The surface our antibody covers has three parts: a helix end running into a short loop, the face of another helix bearing two acidic side chains, and a final helix that trails off into a glycine-rich tail. It belongs to a carboxymuconolactone decarboxylase-like domain-containing protein from Actinomycetota. Every structure and binding effect we discuss is computed rather than measured.

Here is the target: MDSERRERGLRVLGEVYAADLGITGDKDPYQEITVDHLFADVWTRPGLSIAERRMLVIGVVAALGRADLAELQFSSALARNELTPEQVDEIVVHLTHYVGWPQGSAINDAAQRAIAGHRGDG

And here is the starting Fv: VH: QVQLQESGPGLVKPSETLSLTCAVSGHIISILDILGWIRQPPGRGLEWIGSILGYGSTHTNPSLKSRATISVDTSKNQFSLKLNSVTAADTAVYYCARGRLILQFLNYWGQGTLVTVSS VL: DIQLTQSPSFLSASVGDRVTIICRASQGIDKFLAWYQQKPGKAPKLLIYAASNLRSGVPSRFSGSGSGTEFTLTISSLQPEDFATYYCQQALILPLTFGQGTKVEIK

Numbering is sequential along each chain. I label antibody residues VH or VL; unlabelled residues are the target's. At the outset, CDR-H3 reaches all three parts: A18 to G22, D68 to A79, and G117 to G122. We compare each candidate with the working design, meaning the best one so far.

## Candidate 1: VH 108 and VL 93

We begin with Y to W at VH position 108 and I to D at VL position 93. The tyrosine hydrogen-bonds to the backbone of D121, and the isoleucine grazes D20. In the prediction, this variant looks like a worse binder than the working design, so we drop it.

No reliable complex emerges. Tryptophan lacks the tyrosine hydroxyl, and aspartate may repel D20, so either mutation could be responsible.

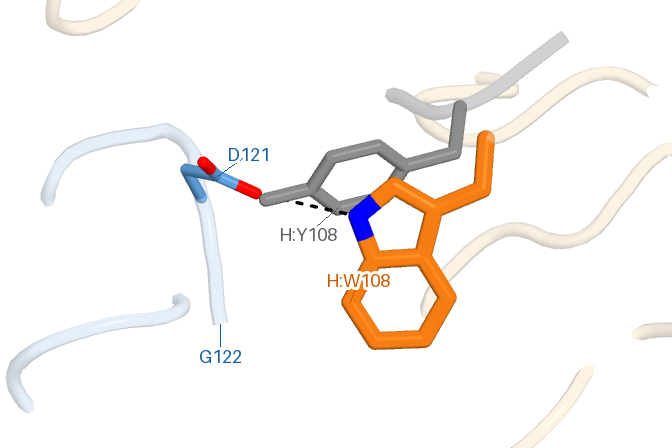
Y to W at VH position 108 near D121 and G122, with the old side chain gray, the new one orange and target residues blue. In every panel, a dashed line is a polar contact in that particular model; a bond that most other predictions lack is treated as absent in the text.

## Candidate 2: VH 100

Next is R to K at VH position 100. This arginine forms a salt bridge with E71, hydrogen-bonds to S75 and rests against G117 and G122. The model expects binding to fall, and arginine stays.

The antibody cannot be placed with confidence. Lysine keeps the charge, so the site probably also needs arginine's reach and its flat head, which donates several hydrogen bonds.

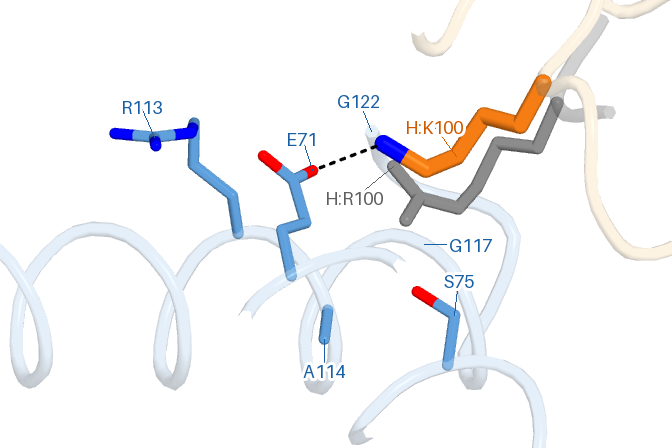
R to K at VH position 100, with E71, S75, G117 and G122.

## Candidate 3: VH 101

Now take L to Y at VH position 101, where the leucine lies against L21. This variant shows greatly reduced predicted binding, and we discard it.

We have no trustworthy structure to inspect, but a large ring with a polar tip may fit poorly where two leucines met.

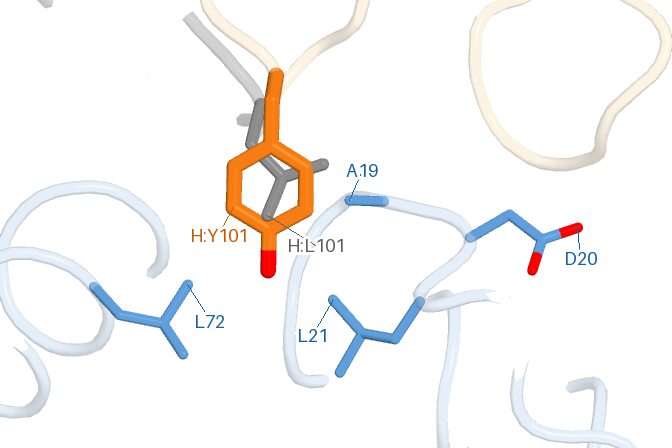
L to Y at VH position 101, with A19, D20, L21 and L72.

## Candidate 4: VH 103 and VL 55

Here L to F at VH position 103 comes with R to S at VL position 55. The leucine touches A79 and shares a backbone hydrogen bond with A18; the arginine lies against G120 and bonds to its backbone. The modelled variant looks like a weaker binder, so neither mutation stays.

Its binding geometry is uncertain. Phenylalanine may crowd the helix, or serine may be too short to reach the tail.

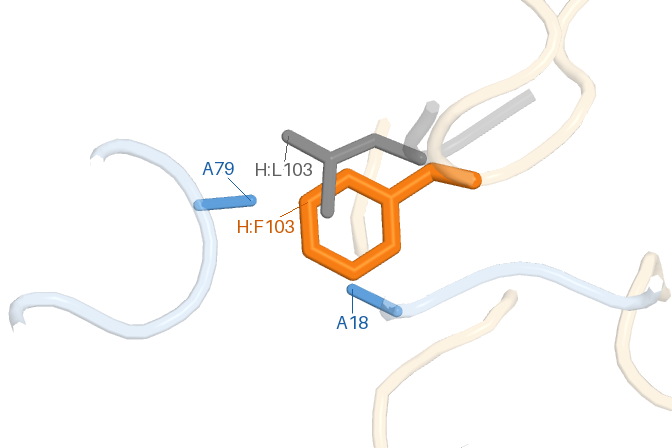
L to F at VH position 103, with A18 and A79.

## Candidate 5: VH 59

In CDR-H2 we have H to K at VH position 59, where the histidine touches G22. The model expects binding to rise, and lysine enters the working design.

Yet the lysine makes no persistent contact with the target here, so the contacts do not explain the gain.

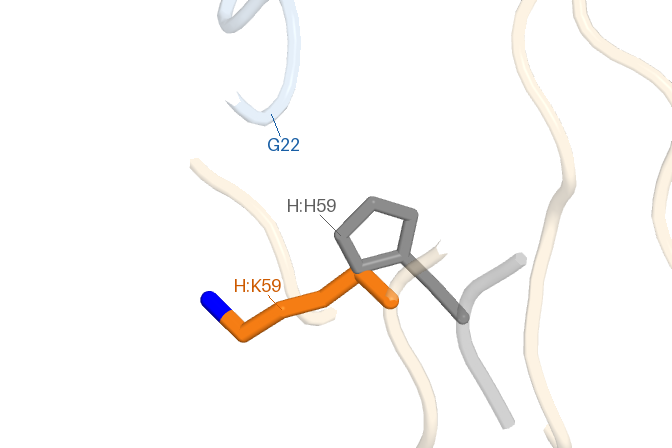
H to K at VH position 59, beside G22.

## Candidate 6: VH 102

Back in CDR-H3, consider I to V at VH position 102. The isoleucine sits against L72 and S75. This variant shows improved predicted binding, and we carry it forward.

Valine, one carbon smaller, now meets S75 and S76. It may settle more comfortably against the helix while remaining branched and nonpolar.

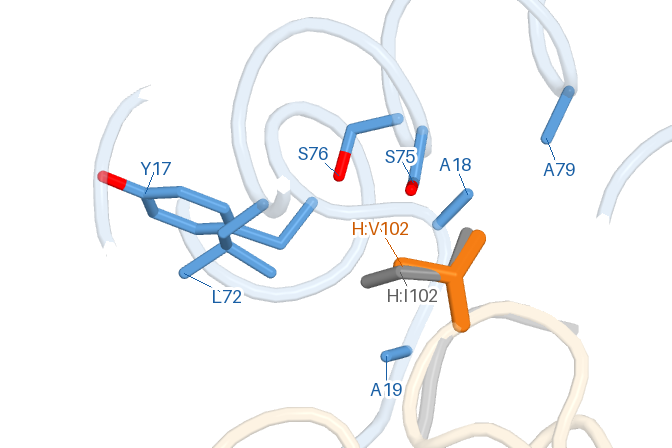
I to V at VH position 102, with L72, S75, S76 and their neighbours.

## Candidate 7: VH 98

This mutation is R to Y at VH position 98, whose arginine hydrogen-bonds to the backbone of G122. As modelled, the variant looks like a poorer binder, so we keep arginine.

Tyrosine only brushes G122. VH Q104 gains packing against A19 and D20, while VL Y49 loses its packing against R119. Since G122 ends the chain, a positively charged hydrogen-bond donor plausibly suits it better.

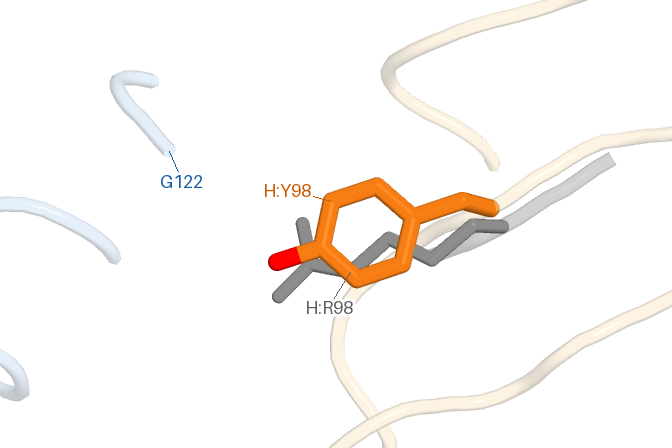
R to Y at VH position 98, beside G122.

## Candidate 8: VH 57 and 105

We pair S to D at VH position 57 with F to Y at VH position 105. The serine skims L21 and G22, and the phenylalanine rests on G120. The model expects binding to hold, and the working design stands.

Tyrosine keeps the G120 contact and adds a hydrogen bond to the G117 backbone, while aspartate finds no steady partner. The mutations may offset each other, or the new bond may merely replace one with water.

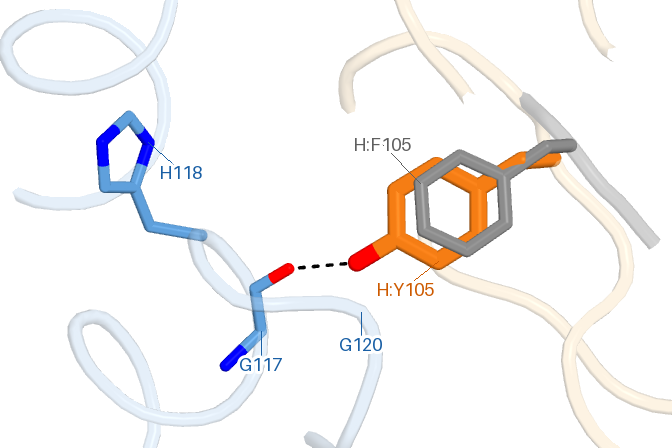
F to Y at VH position 105, with G117, H118 and G120.

## Candidate 9: VL 49

In the framework we have Y to F at VL position 49. The tyrosine hydrogen-bonds to the backbone of H118, R119 and G120, and leans on the latter two. The variant shows stronger predicted binding and becomes the working design.

Phenylalanine lies against all three residues. Elsewhere, VH N107 gains a hydrogen bond to the D121 backbone, and VL S56 pairs backbone to backbone with R119. Removing the hydroxyl may let the tail settle against other partners.

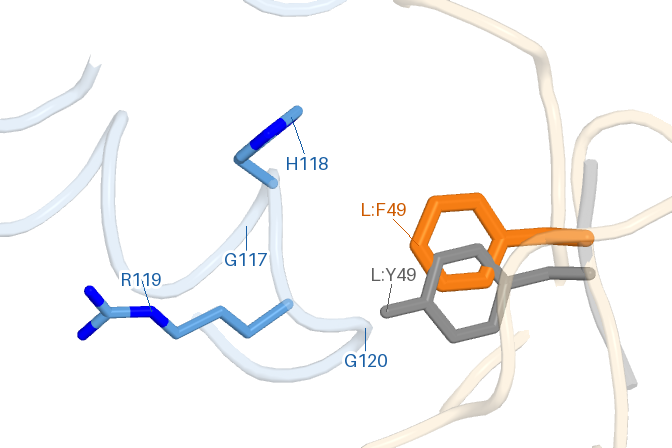
Y to F at VL position 49, with G117 through G120.

## Candidate 10: VH 102 and 105

Now V to T at VH position 102 joins F to P at VH position 105. The valine contacts S75, and the phenylalanine G120. In the prediction, this looks like a far worse binder, and we take neither mutation.

No dependable arrangement is found. Threonine adds polarity at a packing position, while proline removes an aromatic ring and constrains the loop's backbone. We cannot separate their effects.

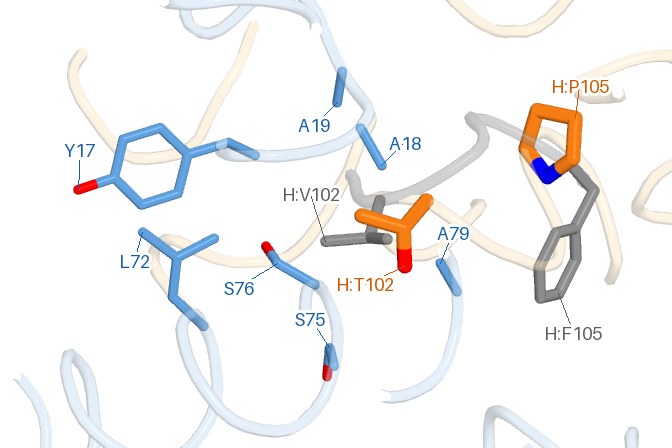
V to T at VH position 102 and F to P at VH position 105, with target residues including S75 and S76.

## Candidate 11: VL 32 and 92

Next come F to Y at VL position 32 and L to K at VL position 92. The phenylalanine touches A18, and the leucine just reaches D20. The model expects binding to rise, so both go forward.

The contacts are essentially unchanged and offer little explanation. Lysine may attract D20 at a distance, but we cannot credit either mutation alone.

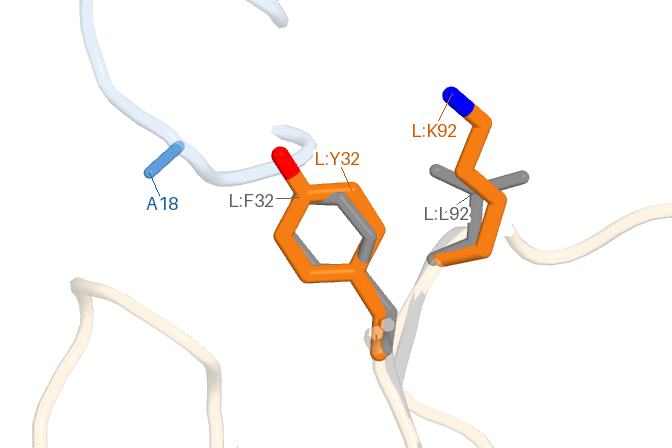
F to Y at VL position 32 and L to K at VL position 92, with A18.

## Candidate 12: VH 32 and VL 93

We combine L to A at VH position 32 with I to K at VL position 93. The leucine spans D68, E71 and L72; the isoleucine grazes D20. This variant shows improved computed binding, and we keep both.

Alanine touches only E71, and lysine still only grazes D20. VH I31 picks up L69 and VH K59 bonds to the G22 backbone, while VH L53 loses L21. A smaller side chain may let the antibody reseat, and added positive charge may suit D20.

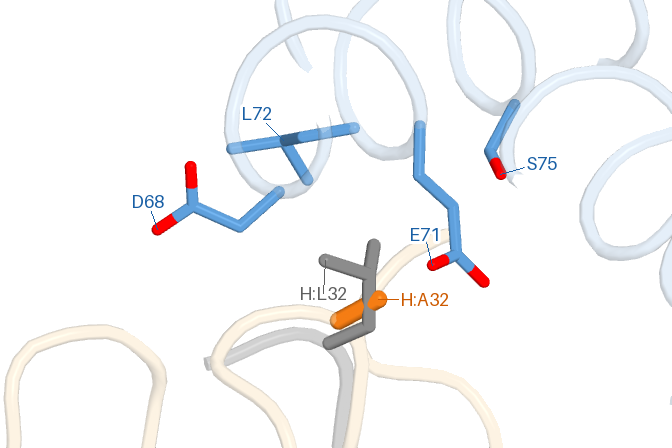
L to A at VH position 32, with D68, E71, L72 and S75.

## Candidate 13: VL 54

In CDR-L2, take L to E at VL position 54, where the leucine brushes R119. As modelled, this looks like neither a better nor a worse binder, and leucine stays.

Glutamate also makes only glancing contact. Opposite charges probably gain little here because no salt bridge forms.

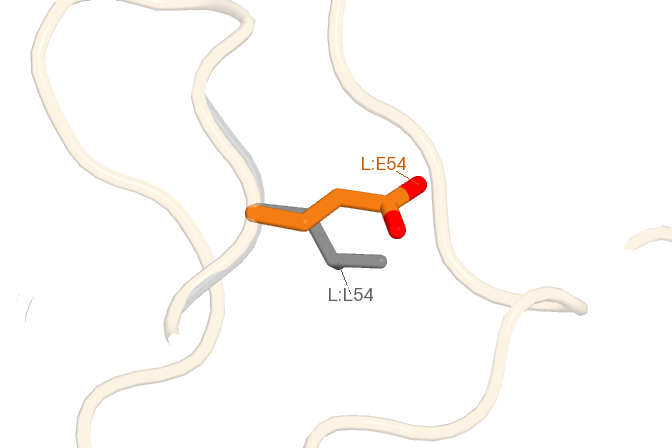
L to E at VL position 54, with no target residue close enough to draw.

## Candidate 14: VH 104 and VL 32

Here Q to R at VH position 104 accompanies Y to A at VL position 32. The glutamine touches A19 and bonds to the D20 backbone; the tyrosine rests on A18. The model expects binding to fall sharply, so we reject the pair.

Arginine does form a salt bridge with D20, but alanine has no stable contact. VH K59 lets go of G22, and VH L103 loses its backbone bond to A18. The bridge apparently cannot make up for a looser hold on this loop.

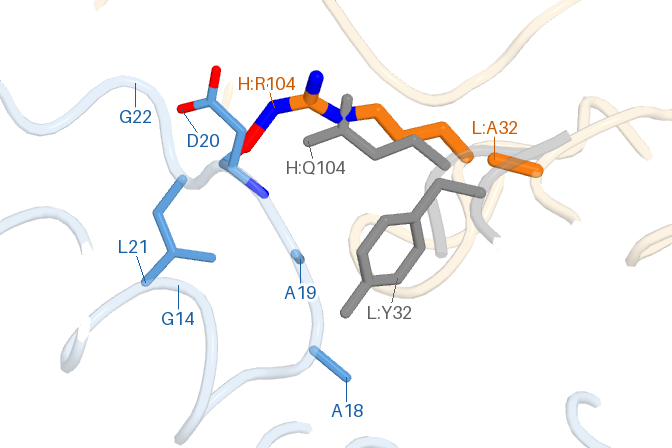
Q to R at VH position 104 and Y to A at VL position 32, with G14 and A18 through G22.

## Candidate 15: VH 32 and 102

Consider A to G at VH position 32 with V to M at VH position 102. The alanine contacts E71, and the valine S75 and S76. The variant shows much weaker predicted binding, and we set it aside.

Glycine leaves E71 and scarcely reaches L72, methionine adds Y17 and L72, and VH I31 trades L69 for L72. Glycine may loosen CDR-H1, or methionine may be too long for the space.

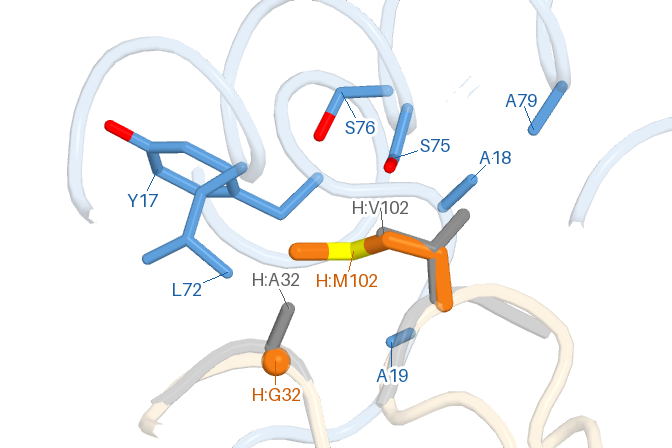
V to M at VH position 102 and A to G at VH position 32, with Y17, L72, S75 and S76.

## Candidate 16: VH 102 and 104

Now V to H at VH position 102 comes with Q to F at VH position 104. The valine meets S75 and S76; the glutamine touches A19 and bonds to the D20 backbone. In the prediction, this looks like a far worse binder, and neither mutation stays.

Histidine bonds to S75, S76 and the Y17 backbone, and its packing extends to A18 and A79, but phenylalanine finds no lasting contact. VH L53 gains L21 and VH L101 gains A19, while VH I31 loses L69 and VH K59 loses G22. Crowding by histidine, or losing glutamine's bond, may outweigh the new contacts.

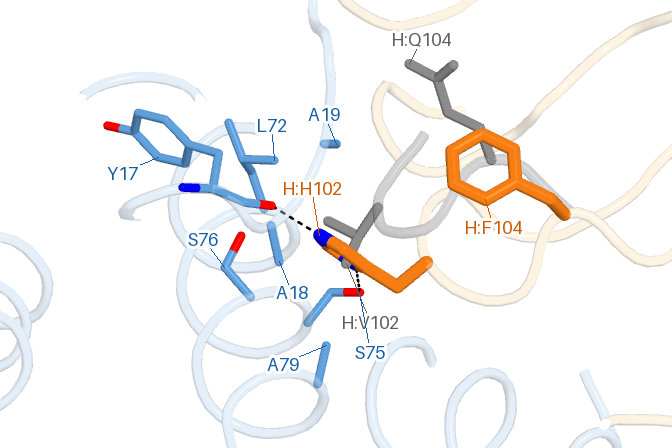
V to H at VH position 102 and Q to F at VH position 104, with Y17, A18, S75, S76 and A79.

## What this target wants

The best design overall is candidate 12, which carries VH A32, VH K59 and VH V102, together with VL Y32, VL F49, VL K92 and VL K93. It is predicted to bind far better than the start, through a confidently modelled interface.

Here is its sequence: VH: QVQLQESGPGLVKPSETLSLTCAVSGHIISIADILGWIRQPPGRGLEWIGSILGYGSTKTNPSLKSRATISVDTSKNQFSLKLNSVTAADTAVYYCARGRLVLQFLNYWGQGTLVTVSS VL: DIQLTQSPSFLSASVGDRVTIICRASQGIDKYLAWYQQKPGKAPKLLIFAASNLRSGVPSRFSGSGSGTEFTLTISSLQPEDFATYYCQQAKKLPLTFGQGTKVEIK

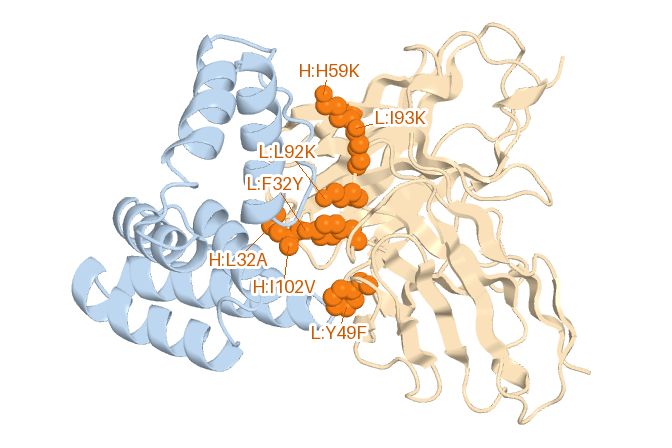
The whole final complex, with the target pale blue, the antibody pale orange and side chains that differ from the start as orange spheres.

The predictions favor an interface built around CDR-H3. Against the acidic helix, they favor arginine at VH 100 for E71 and S75, and compact valine at VH 102. Along the short loop, they favor leucine at VH 101 for L21. Leucine at VH 103, glutamine at VH 104 and an aromatic ring at VL 32 hold A18 to D20, though that evidence comes from paired mutations. The same caution applies to alanine at VH 32 and the lysines near D20.

For the tail, they favor hydrogen-bond donors facing its exposed backbone, notably arginine at VH 98, accompanied by VH N107, VH Y108, VL R55 and VL S56. Rings at VL 49 and VH 105 give it a surface to lie on.

They argue against tyrosine at VH 101 and against replacing the CDR-H3 arginines, and less directly against extra bulk at VH 102 to 104, proline at VH 105 and negative charge near D20. Judge each mutation across the whole interface, because here a design can gain a salt bridge or hydrogen bonds and still be predicted to bind far worse.